Engineer: The target is fibroblast growth factor 1.

Target sequence: MAEGEITTFAALTERFNLPLGNYKKPKLLYCSNGGHFLRILPDGTVDGTRDRSDQHIQLQLSAESAGEVYIKGTETGQYLAMDTEGLLYGSQTPNEECLFLERLEENHYNTYTSKKHAEKNWFVGLKKNGSCKRGPRTHYGQKAILFLPLPVSSD

Starting minibinder: GIKRYLKRVVKKIEKYLKKILKLIAKGDRKGALKVFKKASKLIRKHENRVNYIGEHYMDPEIVLLARKFILSAQLIKNLKKEVEAQ

Backbone model:
């Protein structure tokens, strides 16, 4: 099955090394697999919720370098991280487990892979029920790994 | 409304991008430059409004459409620089 594995957008964005976001303001990371927003709870638990009013879904993304981002919960100041077992957690201090490779996919959603475990292709992912998908259970083609940065509404 | 507007401008810019890539692949530099001129006009007319919409609406479809336009615009700008440098 020769899918157009590299289509116009993904291939060109990589060729030109285009920045995939200018994150001056906090964002919500919307997961297409169930409609959950990524959440970093005060106890360091990471999951997803559909509650748009939840205070722990507002995330500040910041570029470390082109295509590399930190993802920080604005309420608690915790950084999204992935441990050696592929479990997502919130870290009080930025460390090497907090860096993610941000990539644009053909459907214009983003994926985030652990930089520290880049050779394993471990993605940030949420199951349909909103619980985290462990890195070893993630792979290309899953809806669970697709995130769209949405603005935080303040009307 | 907003989705119909975005779908319309996305359709136009994607059509220009496809045409530009085809002309570049054929080696038709002069033809590509003519399409770049038209695409640049479309981008100048809509880019600010589309960017504003994508930064202020929480609807995933609206955000996706806005991203399609903005990323296509960025790609066209980079392709134009590349062709002009030949």
């Amino acid at each position: 099955m020769a899918e157009g594995e590299i289509t116009t957008f993904a291939a060109l964005t990589e060729r030109f090394n285009l920045p995939l976001g200018n994150y001056k303001k906090p964002k919500l990371l919307y997961c297409s697999n169930g409609g959950h927003f990524l959440r970093i709870l005060p106890d360091g638990t990471v999951d997803g919720t559909r509650d748009r009013s939840d205070q722990h879904i507002q995330l500040q993304l910041s570029a470390e370098s082109a295509g590399e981002v930190y993802i920080k919960g604005t309420e608690t100041g915790q950084y999204l991280a992935m441990d050696t077992e592929g479990l997502l957690y919130g870290s009080q201090t930025p460390n090497e487990e907090c860096l993610f490779l941000e990539r644009l996919e053909e459907n214009h959603y983003n994926t985030y892979t652990s930089k520290k475990h880049a050779e394993k292709n471990w993605f940030v992912g949420l199951k349909k029920n909103g619980s985290c998908k462990r890195g070893p259970r993630t792979h290309y083609g899953q809806k669970a790994i697709l995130f769209l940065p949405l603005p935080v509404s303040s009307d | 409304g907003i989705k119909r507007y975005l779908k319309r401008v996305v359709k136009k810019i994607e059509k220009y991008l496809k045409k530009i890539l085809k002309l570049i692949a054929k080696g038709d530099r002069k033809g590509a430059l003519k399409v770049f001129k038209k695409a640049s006009k479309l981008i100048r007319k809509h880019e600010n409004r589309v960017n504003y919409i994508g930064e202020h609406y929480m609807d995933p479809e609206i955000v996706l459409l806005a991203r399609k336009f903005i990323l296509s615009a960025q790609l066209i700008k980079n392709l134009k620089k590349e062709v002009e440098a030949q």

Analyst: Every structure and outcome here is computed, not measured.

Engineer: What does R67K do, in the binder's third helix?

Analyst: Predicted binding is stronger, and this mutant becomes the incumbent. Lysine keeps arginine's hydrogen bonds to the target's H108 backbone and to N110, but no longer rests against target L148. The smaller charged tip may fit this polar site more easily, though the contacts alone don't explain the gain.

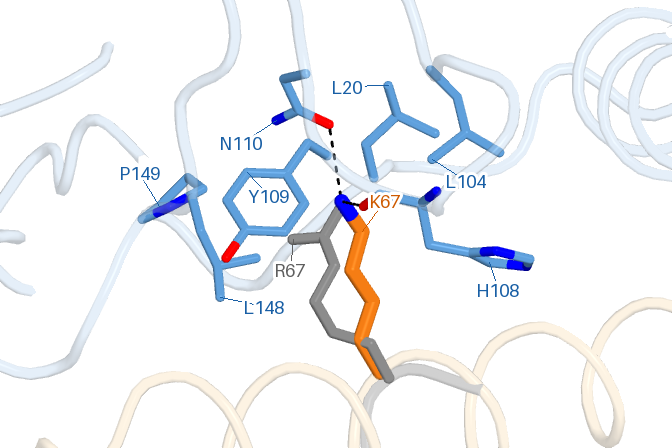
R67K, with the old side chain gray, the new one orange, and target residues including H108, N110 and L148 blue. The close-ups each come from a single predicted structure, whose polar contacts are dashed; only those that persist from model to model count as bonds in the text.

Engineer: And E55D, in the second helix?

Analyst: Computed binding is about level, so E55 stays. Glutamate forms a salt bridge with target K27, which the shorter aspartate hardly reaches. The bridge itself appears dispensable.

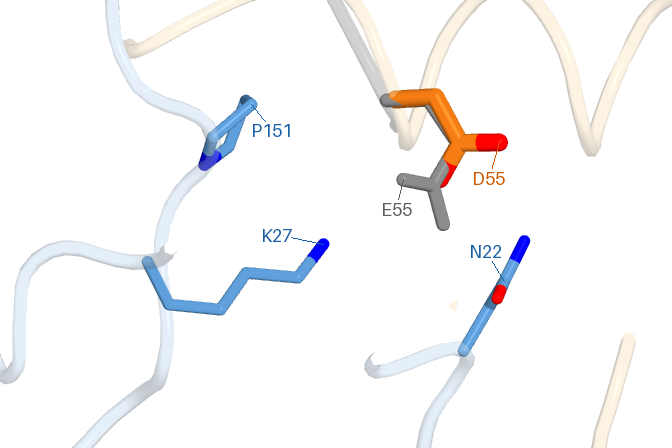
E55D with target N22, K27 and P151.

Engineer: What about shrinking a third-helix side chain with V63A?

Analyst: It comes out ahead in the prediction and is kept. Valine lies against target L148 and L150, while alanine only grazes them, and binder M58 gains a contact with target V152. Less bulk here may let the neighbouring binder loop settle closer.

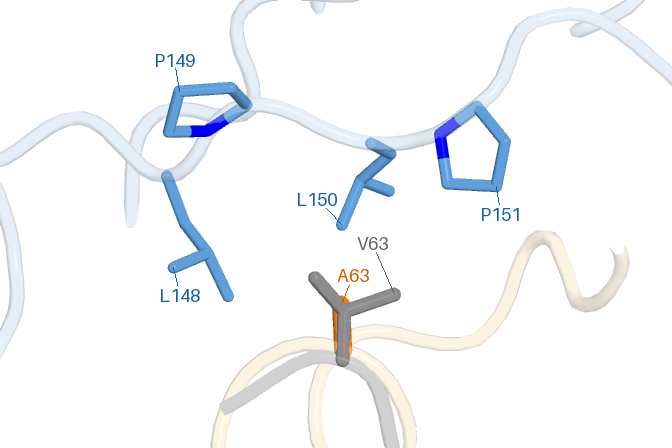
V63A with target L148, P149, L150 and P151.

Engineer: How does I24M fare, in the first helix?

Analyst: The prediction hardly moves, and the incumbent stands. Neither hydrophobic side chain makes a lasting contact with the target.

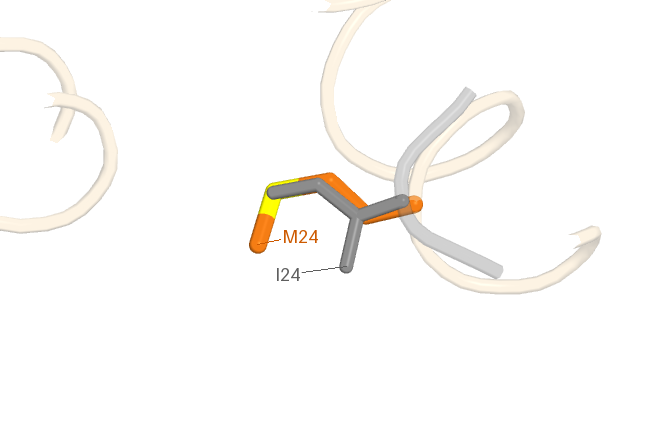
I24M, with no target residue near enough to draw.

Engineer: What happens with M58K, in the loop before the third helix?

Analyst: The modelled interaction gets much weaker, so M58 stays. Methionine nestles against target L28, R52, V152 and S153, and its backbone hydrogen-bonds to R52. Lysine bonds to the V152 backbone but retains only the packing on S153, and binder P60 loses target L150. A charged tip probably suits this niche poorly, especially beside the positive R52.

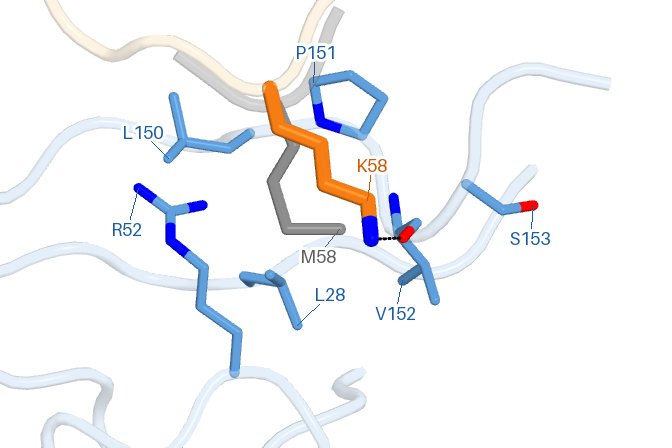
M58K with target L28, R52, V152 and S153.

Engineer: What if E55K reverses the charge in the second helix?

Analyst: Computed binding goes down sharply, and the change is dropped. The salt bridge to target K27 disappears, as does binder M58's contact with target V152. Since aspartate loses that bridge at no clear cost, the likelier problem is placing a positive charge near K27.

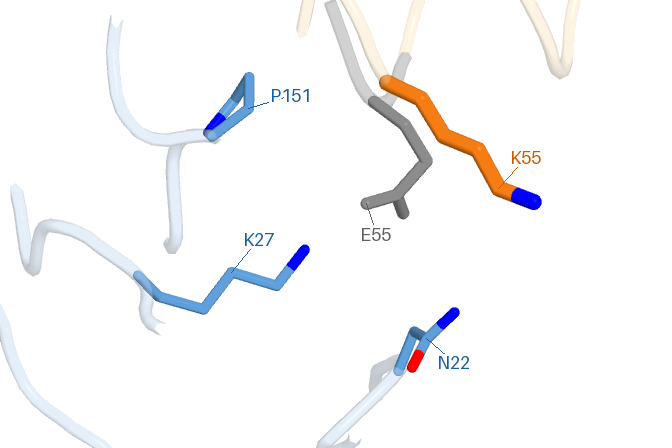
E55K with target N22, K27 and P151.

Engineer: And K67M, back in the third helix?

Analyst: It falls far behind in the prediction, so K67 remains. Methionine cannot donate the hydrogen bonds that lysine gives the target's H108 backbone and N110. That is a plausible cause, but this mutant's placement on the target is too uncertain to read contacts from.

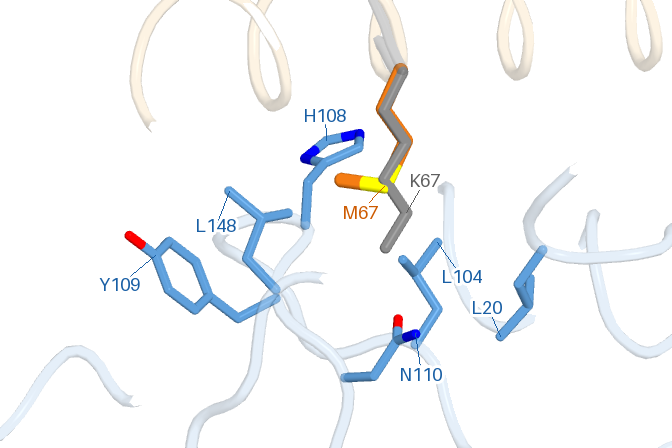
K67M laid onto the earlier design's pose, with target H108, N110 and L148.

Engineer: What does L21K do, in the first helix?

Analyst: It is expected to hurt badly, and L21 stays. Leucine sits against target L12, whereas lysine meets target T7 and bonds to its backbone. Binder L71 also loses target F9, and binder L75 loses target T13. The charge seems to unsettle the surrounding hydrophobic packing.

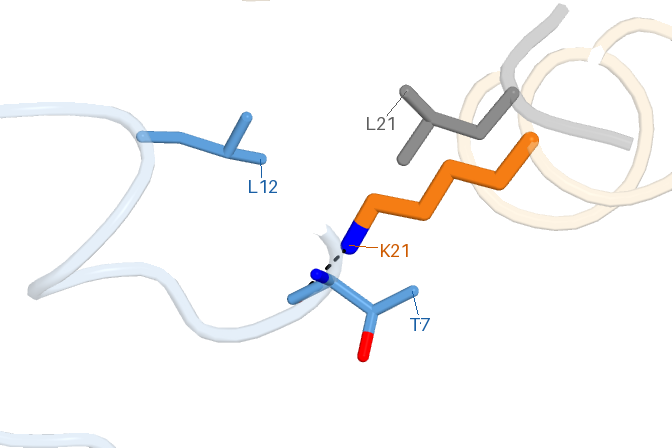
L21K with target T7 and L12.

Engineer: How about L75V, further along the third helix?

Analyst: Computed binding goes up, making this the new incumbent. Leucine touches target F9, L12, T13, F16 and L18, while valine keeps just F9 and L12. A compact hydrophobic group may fit more comfortably against this target helix, but the contacts don't establish why.

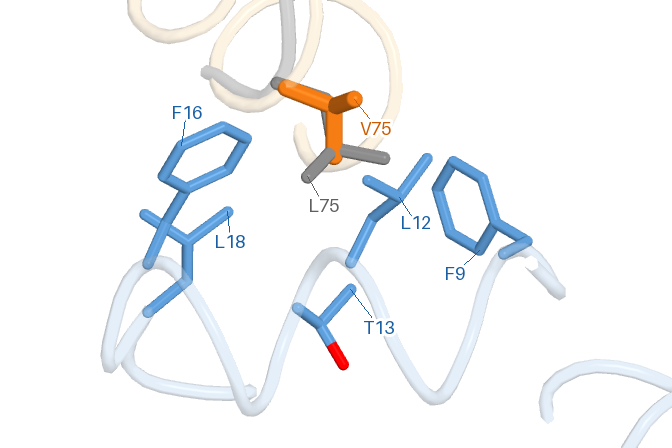
L75V with target F9, L12, T13, F16 and L18.

Engineer: And P60W, at the start of the third helix?

Analyst: Predicted binding is much the same, so P60 stays. Proline lies against target Y30 and L150. Tryptophan keeps only Y30, so its large ring adds no new partner.

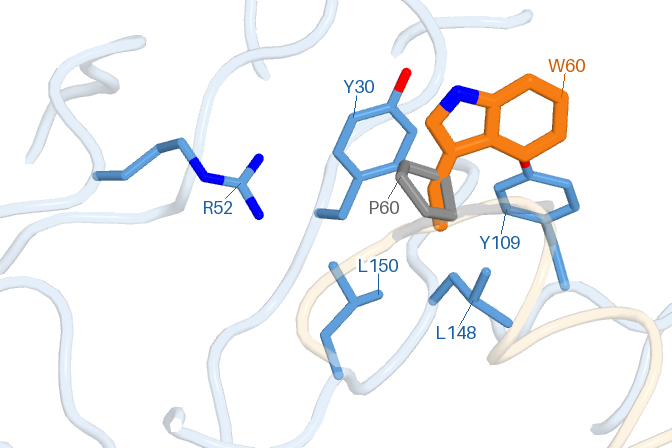
P60W with target Y30, R52 and L150.

Engineer: What comes of removing a hydroxyl in the binder's loop with Y57F?

Analyst: The modelled interaction holds steady, and Y57 is retained. Either ring merely brushes target P151, suggesting the hydroxyl contributes little.

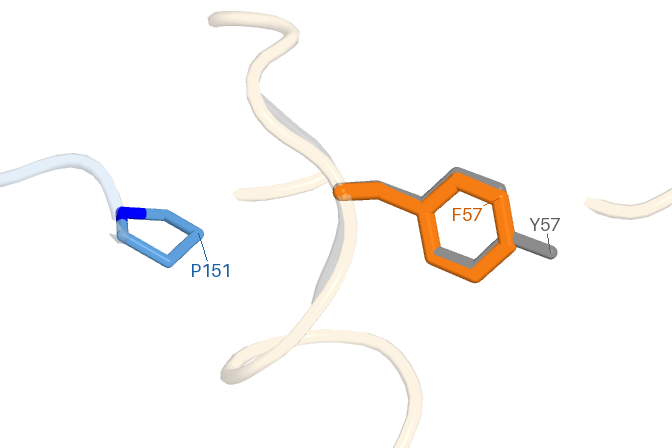
Y57F with target P151.

Engineer: What about L64F, in the third helix?

Analyst: Predicted binding is weaker, so L64 stays. Leucine fits against target H108, Y109 and L148, and phenylalanine loses L148. Both are hydrophobic, so shape probably matters, with a branched chain matching this surface better than a flat ring.

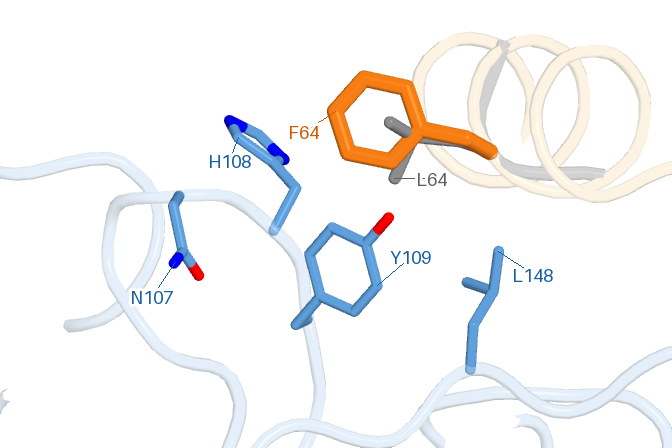
L64F with target H108, Y109 and L148.

Engineer: How does I24D do, putting a charge on the first helix?

Analyst: It comes out roughly even in the prediction and isn't adopted. Isoleucine only skims target M1 in the incumbent, and aspartate has no consistent partner. With methionine also tolerated, this position appears peripheral.

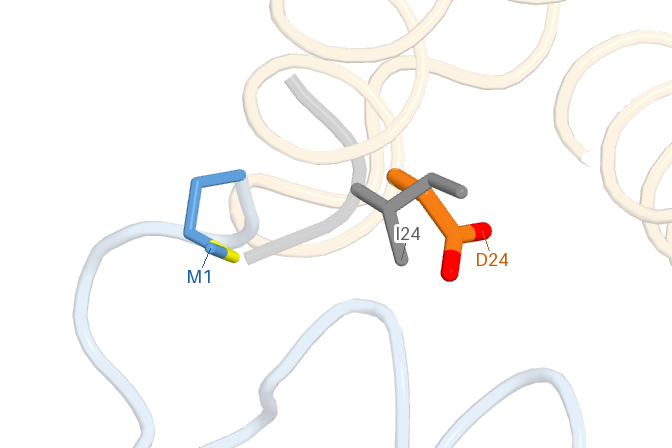
I24D with target M1.

Engineer: And S72W, in the third helix?

Analyst: Computed binding drops steeply, so S72 remains. Serine scarcely meets target F9. Tryptophan presses against target F9 and H108, but binder V75 loses its own contact with F9. The bulky ring may be wedging the surfaces apart.

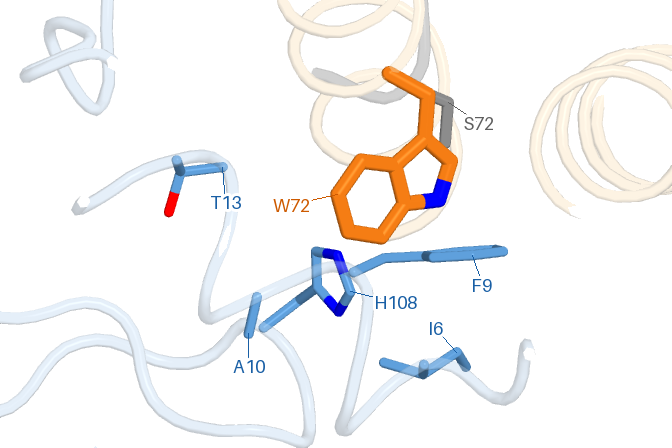
S72W with target F9, T13 and H108.

Engineer: What does L71Q do, next door?

Analyst: The modelled interaction gets far weaker, and L71 is kept. Glutamine preserves leucine's contacts with target F9 and L104 and adds a hydrogen bond to target H108. Burying a polar amide among hydrophobic groups probably costs more than that bond returns.

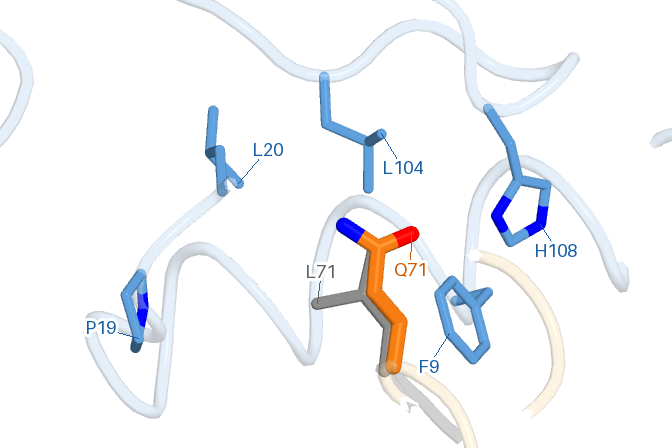
L71Q with target F9, L104 and H108.

Engineer: How about N78L, toward the end of that helix?

Analyst: It is expected to make little difference, so N78 stays. Both side chains lean on target F16, and a greasier partner for that ring brings no evident benefit.

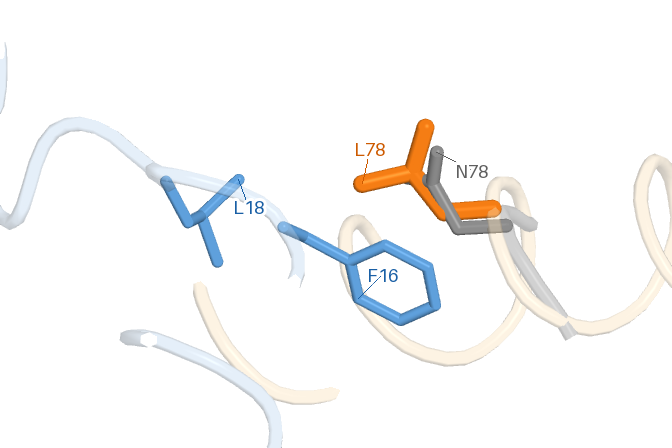
N78L with target F16 and L18.

Engineer: What if D59N removes a charge from the binder's loop?

Analyst: Computed binding is essentially unchanged, and D59 remains. Aspartate grazes target L150, and asparagine grazes target L150 and D155. Neither is closely engaged, which may be why the charge matters little.

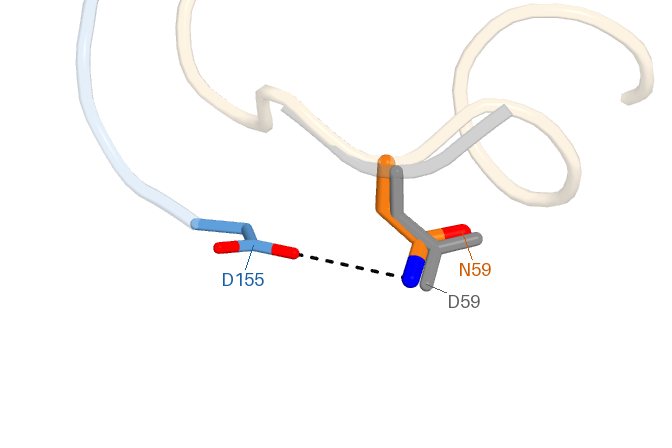
D59N with target D155.

Engineer: And P60V, where the third helix begins?

Analyst: It about ties in the prediction, leaving the incumbent in place. Like tryptophan, valine keeps proline's contact with target Y30 and loses L150, so that L150 contact seems optional.

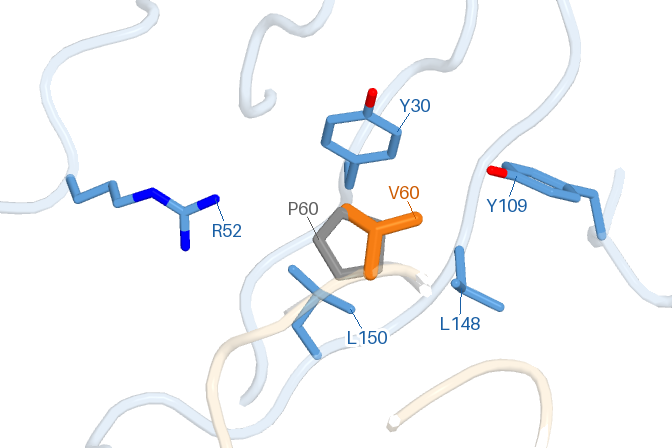
P60V with target Y30, R52 and L150.

Engineer: Which design is best overall?

Analyst: The one carrying R67K, V63A and L75V, whose predicted binding is far stronger than the starting design's, with a confidently modelled interface.

Final sequence: GIKRYLKRVVKKIEKYLKKILKLIAKGDRKGALKVFKKASKLIRKHENRVNYIGEHYMDPEIALLAKKFILSAQVIKNLKKEVEAQ

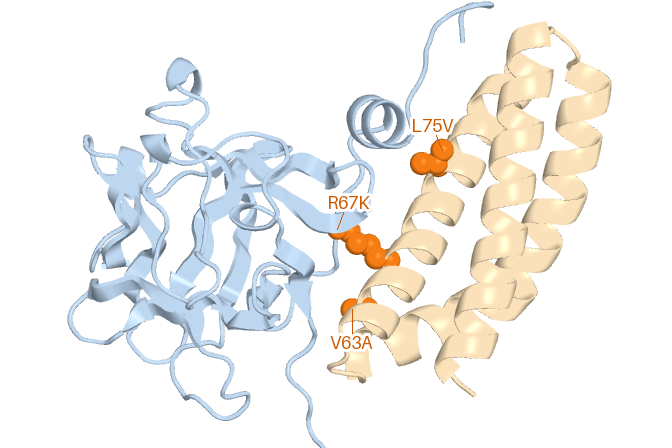
The final complex, with the target pale blue, the binder pale orange, and the side chains changed by R67K, V63A and L75V as orange spheres.

Engineer: So what does this target want from a binder?

Analyst: The predictions favor a closely fitting, largely hydrophobic face on the binder's third helix. That means L64 against target H108, Y109 and L148, L71 against target F9 and L104, and a compact V75 against target F9 and L12. Binder L21 on target L12 and binder M58 near target L28 and V152 extend that packing. Binder position 67 appears to need a positive hydrogen-bond donor for the target's H108 backbone and N110, preferably lysine, while small side chains suit binder positions 63 and 72.

Binder E82 also forms a modelled salt bridge with target R15 and joins binder L79 against target F16, though no mutant probes their importance. Binder positions 24, 57, 59, 60 and 78 tolerate the changes tried, and 55 accepts either acidic residue. The predictions argue against lysine at binder positions 21, 55 and 58, methionine at 67, a polar amide at 71, and large rings at 64 and 72.